# Binder design against molybdopterin converting factor

The binder covers a patch of molybdopterin converting factor formed mainly by strands and neighbouring loops, including the C-terminal tail. This surface mixes aliphatic and aromatic side chains with exposed backbone and a few charges.

Target sequence: MPCILVRYFAAAAEAAGCEEEHVEATSLGEAKDALLSAHPALEPVIVKGTFLVDGIASRDPARPISAQIDVLPPFSGG

The 89-residue minibinder meets it with two helices and the loop between them.

Starting sequence: NRLIYRIEKNYLEMEYAGNKITVTLKGNKIIYTIIKSDLAKNEEARQIIDTMIFILEEAGSSDKLTEKEAKAILKVLKRLVKRLEEVLQ

The predicted pose of the binder on its target:
Amino acid sequence: MPCILVRYFAAAAEAAGCEEEHVEATSLGEAKDALLSAHPALEPVIVKGTFLVDGIASRDPARPISAQIDVLPPFSGG
Amino acid sequence: NRLIYRIEKNYLEMEYAGNKITVTLKGNKIIYTIIKSDLAKNEEARQIIDTMIFILEEAGSSDKLTEKEAKAILKVLKRLVKRLEEVLQ
Repeated sequence: MPCILVRYFAAAAEAAGCEEEHVEATSLGEAKDALLSAHPALEPVIVKGTFLVDGIASRDPARPISAQIDVLPPFSGG
Repeated sequence: NRLIYRIEKNYLEMEYAGNKITVTLKGNKIIYTIIKSDLAKNEEARQIIDTMIFILEEAGSSDKLTEKEAKAILKVLKRLVKRLEEVLQ
């Protein structure tokens, strides 16, 4: 059941071809796999970018997702 | 102990438990201030504030932001303040 909101920002939105969508995932790792499968162009963002899980930056693939993730690309300085 | 914030088109301000963040958007520039405090006892609130600071220090200091990127950063920060409000009820 867990349908979560994914929001993409800046270059991440360009790579995904949309600014937001809903996906089924329960953890950050599952979400990353689903996003890469749906949007292969996101690979650089998934590798180097920043993921916010319910508003908290996390790199832990086991991190559970309650409502949403935000996907930020690596900006020029970071 | 209470979250205080103000959100405008090109501006964001929040204060909670000694932490204060201001953000002004001018075209492709982000002008910001940060006062950080460890007084917040709510762990999730602390992590959200730390996330805001991380974003500002990593992205907000970049010389190469486009106007769309700067707007995206402000949009993310506004959503984090709303998330902080939800966590603190």

All structures and binding effects here are computed, so experiments might tell a different story. Each mutant is compared with the baseline, the best design so far. Residues belong to the binder unless identified as the target's.

## Mutant 1

Imagine a binder differing from the starting baseline only by E44->L and I55->R. How would its affinity compare?

Predicted affinity is far lower, so the baseline stands. In the first helix, E44 only grazes target I56, while I55 rests against target L52 and L72. The mutant cannot be placed reliably. Forcing charged arginine between those leucines is a plausible cause, though neither substitution is tested alone.

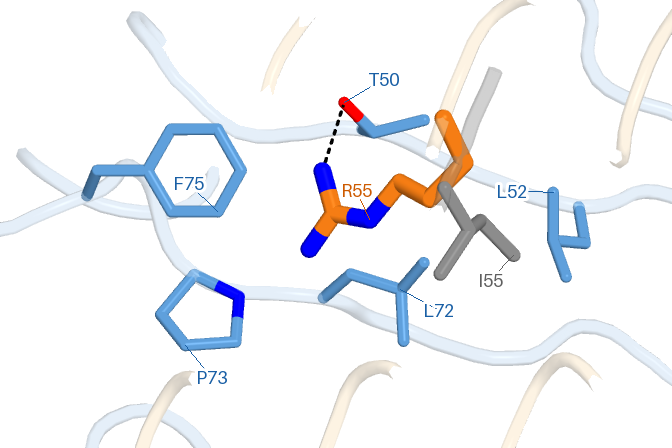
I55->R beside target L52 and L72, with the old side chain gray, the new one orange and target residues blue. These views use one predicted model apiece and draw its polar contacts as dashes; the discussion ignores those that don't recur across predictions.

## Mutant 2

What do Q47->Y and A59->W do to binding?

They leave predicted binding about unchanged and are not kept. Both lie in the first helix. Y47 retains glutamine's contact with target I56, while W59 keeps target F75 and adds target T50. Elsewhere, E69 and A72 gain contacts with the target's tail, but F54 and I55 lose some packing, so the changes may cancel.

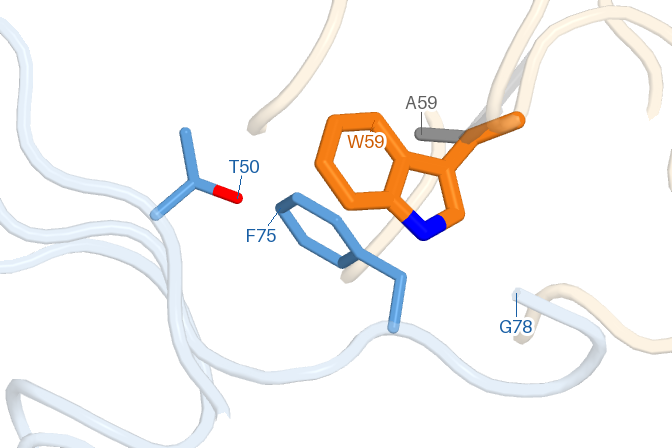
A59->W with target T50, F75 and G78.

## Mutant 3

Do E44->M and A72->L help or harm binding?

They harm predicted binding and are dropped. M44 meets target I56 more fully than glutamate does, and second-helix L72 touches target F9, as alanine does. However, K75, R79 and L80 lose packing against target F9, R7 and L52, respectively. The larger leucine may wedge that helix away.

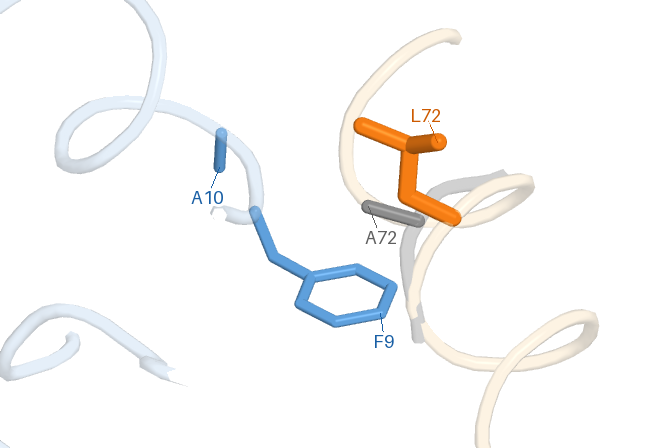
A72->L beside target F9 and A10.

## Mutant 4

Suppose the baseline acquires L65->Y and I73->Y. How would affinity compare?

Computed affinity is lower, and neither is kept. Loop residue L65 and second-helix I73 both lie against target F75. Y73 maintains that contact, but Y65 has no stable partner, suggesting that two bulky, partly polar rings fit poorly around this phenylalanine.

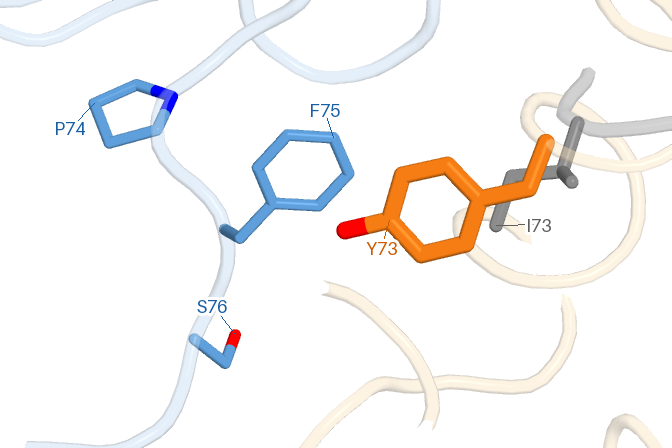
I73->Y with target P74, F75 and S76.

## Mutant 5

How do K64->Q and V76->Y affect binding?

They greatly impair predicted binding and are discarded. In the baseline, loop residue K64 touches target S76 and second-helix V76 touches target F9. No dependable bound arrangement emerges for the mutant, perhaps because tyrosine overfills the space valine occupies.

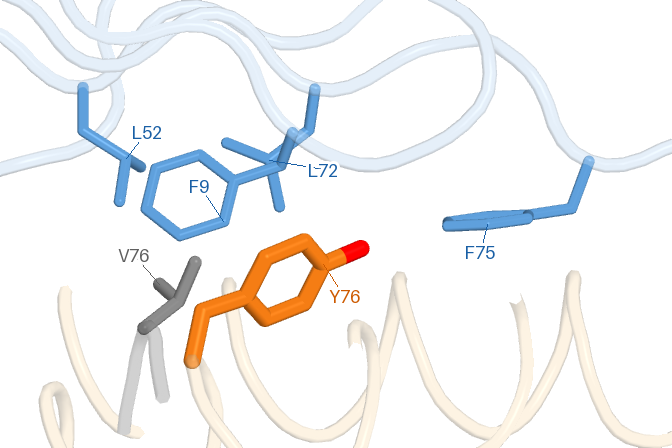
V76->Y among target F9, L52, L72 and F75.

## Mutant 6

Are S61->G and K68->E helpful or harmful?

They help predicted binding, and both enter the baseline. Loop position 61 has no lasting target contact before or after. K68, in the second helix, has none either, while E68 sits near the like charge of target E14. F54 also loses target T50. These contacts do not explain the gain.

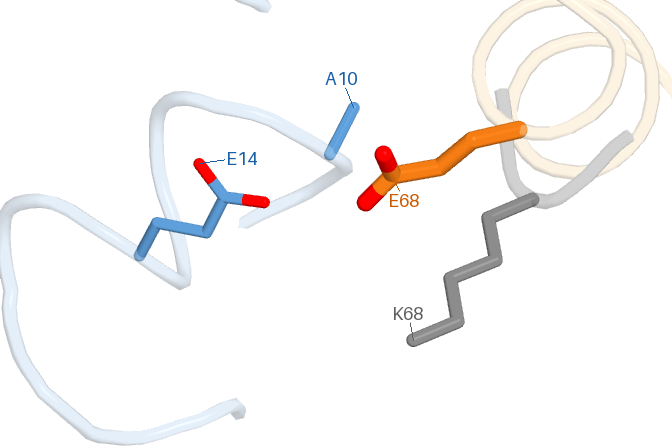
K68->E near target A10 and E14.

## Mutant 7

Picture this new baseline with Q47->E and R83->W. How would affinity compare?

Expected affinity is lower, so both are dropped. Position 47 keeps target I56. In the second helix, R83 only brushes target D54, whereas W83 hydrogen-bonds to its backbone and lies against target D54 and Q68. The added contacts do not account for the loss, though placing charged glutamate against an isoleucine might.

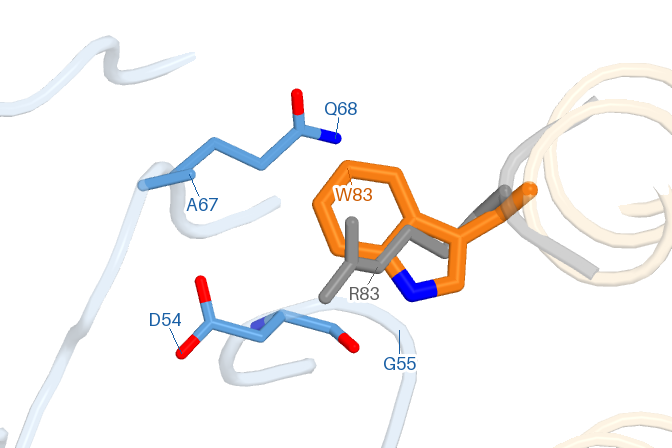
R83->W beside target D54, G55 and Q68.

## Mutant 8

What effect do I73->L and L80->Q have on binding?

Modelled binding is roughly unchanged, and the baseline stays. L73 preserves the hydrophobic contact with target F75. In the second helix, L80 touches target L52 and G55, whereas Q80 gives up the former and hydrogen-bonds to the latter's backbone. That bond may offset the lost packing.

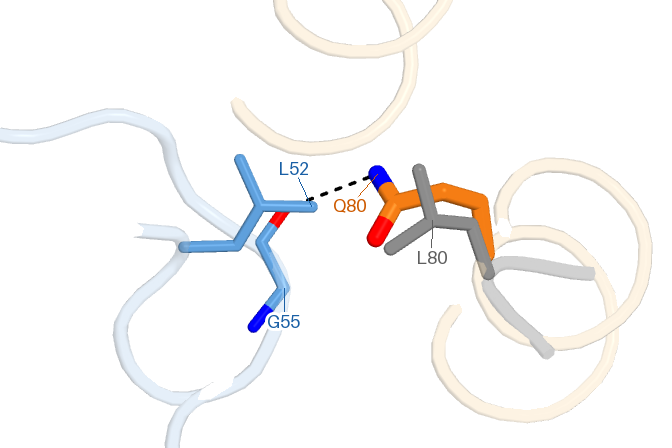
L80->Q with target L52 and G55.

## Mutant 9

Do K64->S and V76->I help or harm?

They harm predicted binding and are set aside. K64 now reaches target G77, whereas the shorter serine merely skims target F75. I76 keeps target F9 but trades target L72 for target L52 and D70, and E69 loses a hydrogen bond to target S76. Either a looser hold on the tail or crowding at 76 could contribute.

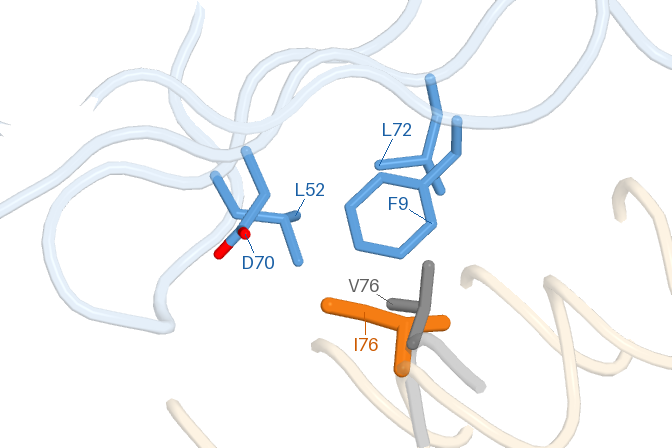
V76->I among target F9, L52, D70 and L72.

## Mutant 10

If only E44->W and T51->F are introduced, how does affinity compare?

Predicted affinity is far lower, and neither is retained. E44 is peripheral, but first-helix T51 nestles against target L52, I56 and A57, hydrogen-bonding to the alanine's backbone. The mutant has no reliable placement. Phenylalanine lacks threonine's hydroxyl and is probably too large for this site.

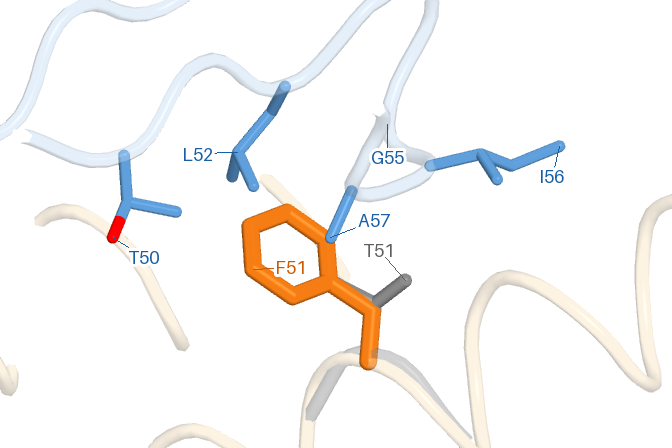
T51->F laid onto the earlier design's pose, beside target L52, I56 and A57.

## Mutant 11

What do A59->V and R79->L do to binding?

They greatly enhance predicted binding, and both join the baseline. V59 offers target F75 more hydrophobic surface than alanine does. In the second helix, R79 lies against the like-charged target R7, and leucine keeps that contact without the charge while also reaching target F9. Reduced repulsion and fuller packing are plausible reasons, but their shares cannot be separated.

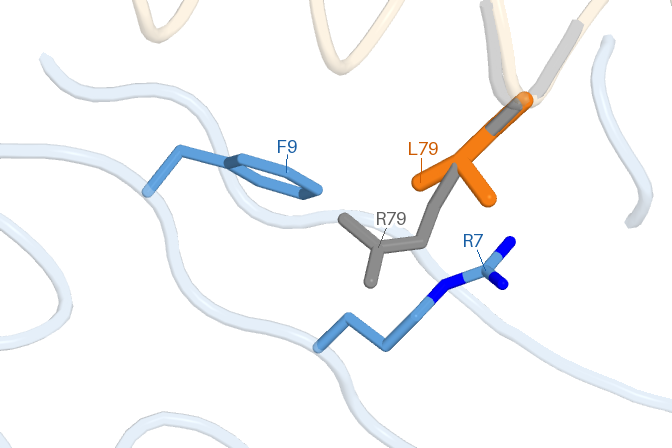
R79->L beside target R7 and F9.

## Mutant 12

Does adding Q47->V and L65->F help or harm?

It severely harms predicted binding, so the baseline holds. Q47 lies against target I56, while L65 now only grazes target F75 and S76. With no trustworthy arrangement for the mutant, the cause is uncertain. Valine's shorter reach and lower helix preference could matter, as could a rigid ring in the loop.

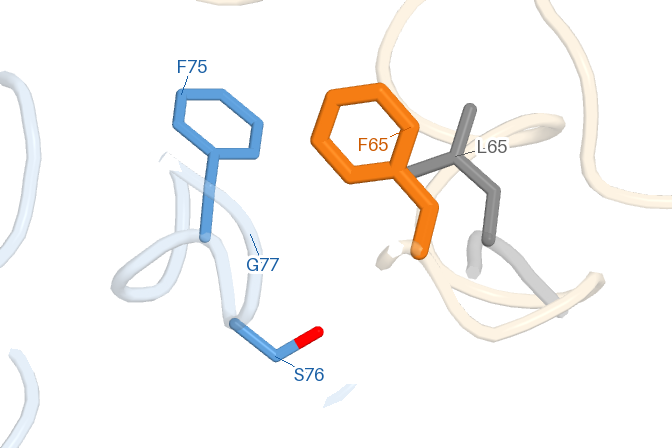
L65->F near target F75, S76 and G77.

## Mutant 13

Imagine the baseline carrying I48->R and E58->Q. How would affinity compare?

Computed affinity is far lower, and both are rejected. The original first-helix residues hardly touch the target. R48 contacts target I56 and hydrogen-bonds to the backbone of target D54, while Q58 bonds to target T50. Meanwhile, R83 loses its own bond to target D54, and K64 loses target G77. The new interactions may displace more useful ones.

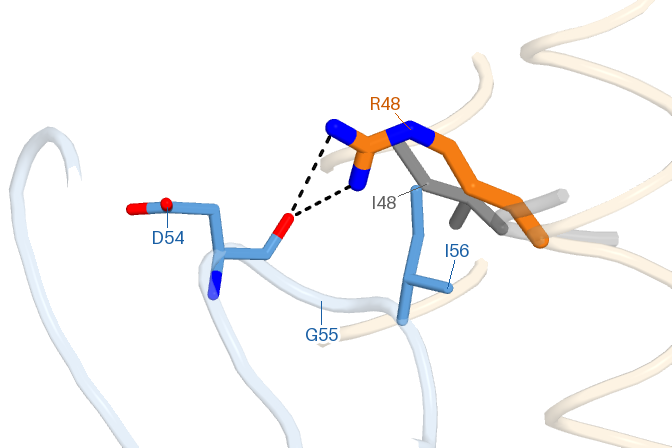
I48->R with target D54, G55 and I56.

## Mutant 14

How do E68->H and E69->D alter binding?

They impair modelled binding and are not kept. H68 removes the like-charge pairing with target E14 and touches target A10. Next along the helix, E69 hydrogen-bonds to the backbone and side chain of target S76, but D69 retains only the contact with target F75. Aspartate is probably too short to make those bonds.

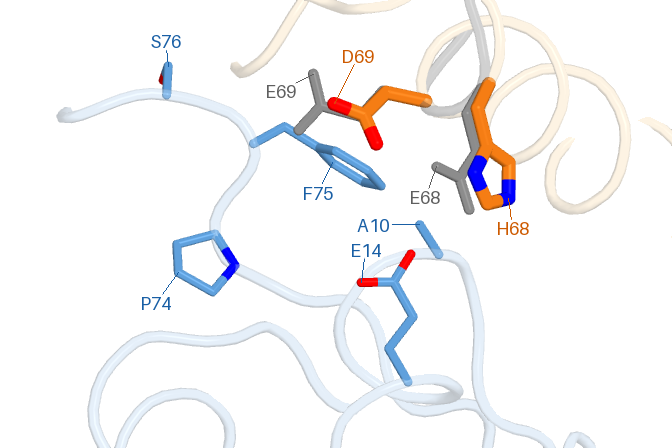
E68->H and E69->D with target A10, E14, F75 and S76.

## Mutant 15

Do V59->L and K64->N help or harm?

Neither, really: predicted binding is comparable, and the baseline remains. Leucine, like valine, rests on target F75. N64 keeps little of lysine's contact with target S76 and G77. In possible compensation, S62 gains a hydrogen bond to the backbone of target G77, and E68 meets target A10.

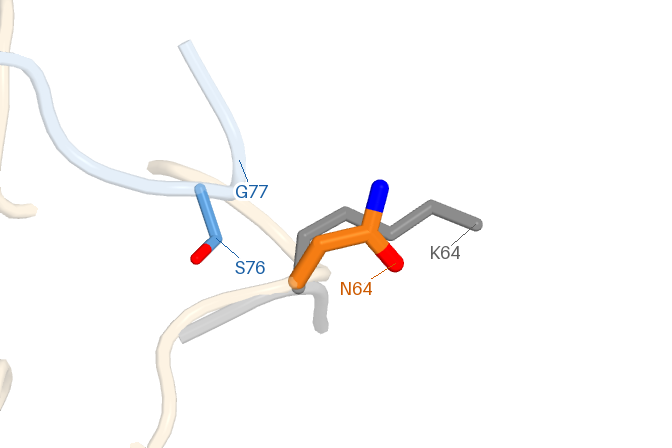
K64->N beside target S76 and G77.

## Mutant 16

With E44->N and T51->M as the only differences, how would affinity compare?

Predicted affinity is far lower, so neither is adopted. E44 only skims target D54 and I56, whereas T51 packs against target L52, I56 and A57 and bonds to the backbone there. The mutant finds no convincing placement. Like phenylalanine, methionine adds bulk and removes the hydroxyl, a likely explanation, although position 44 changes in both cases.

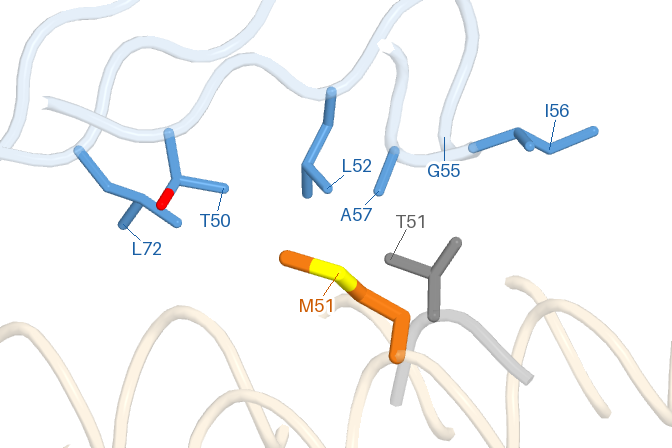
T51->M among target L52, I56 and A57.

## The resulting design

The best design is mutant 11, which carries S61->G, K68->E, A59->V and R79->L and is predicted to bind far better than the start.

Final sequence: NRLIYRIEKNYLEMEYAGNKITVTLKGNKIIYTIIKSDLAKNEEARQIIDTMIFILEEVGGSDKLTEEEAKAILKVLKLLVKRLEEVLQ

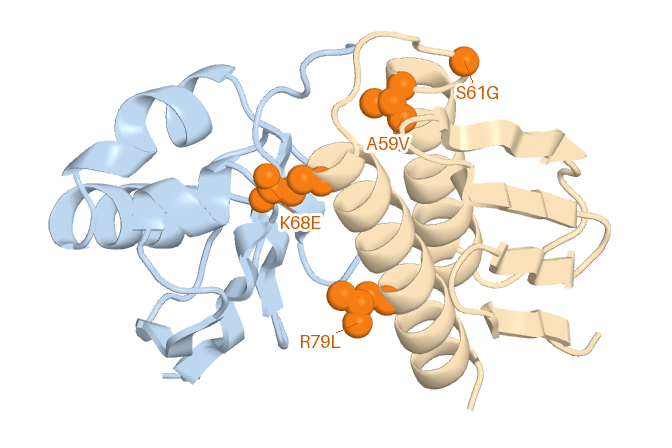
The whole final complex, with the target pale blue, the binder pale orange and side chains that differ from the start as orange spheres.

## What this target wants

Because substitutions come in pairs, preferences at single positions are inferences. In the first helix, the predictions favor small, hydrogen-bonding T51 against target L52, I56 and A57, with neutral Q47 alongside and a hydrophobic residue at 55. Around target F75, they favor aliphatic side chains at 59 and 73, where leucine also appears tolerated.

In the second helix, they favor compact V76 against target F9 and L72, uncharged L79 beside target R7 and F9, and a glutamate at 69 long enough to bond with target S76. L80 covers target L52 and G55, though glutamine seems acceptable there. K64 on the target's tail and R83 at the backbone of target D54 complete the edges. G61 and E68 are favored together, for unclear reasons.

The predictions argue against extra bulk at 51, 72 and 76, aromatic rings at 65, a shorter side chain at 69, and arginine at 48, 55 or 79. Added contacts alone do not ensure better predicted binding, especially when existing ones are lost in exchange.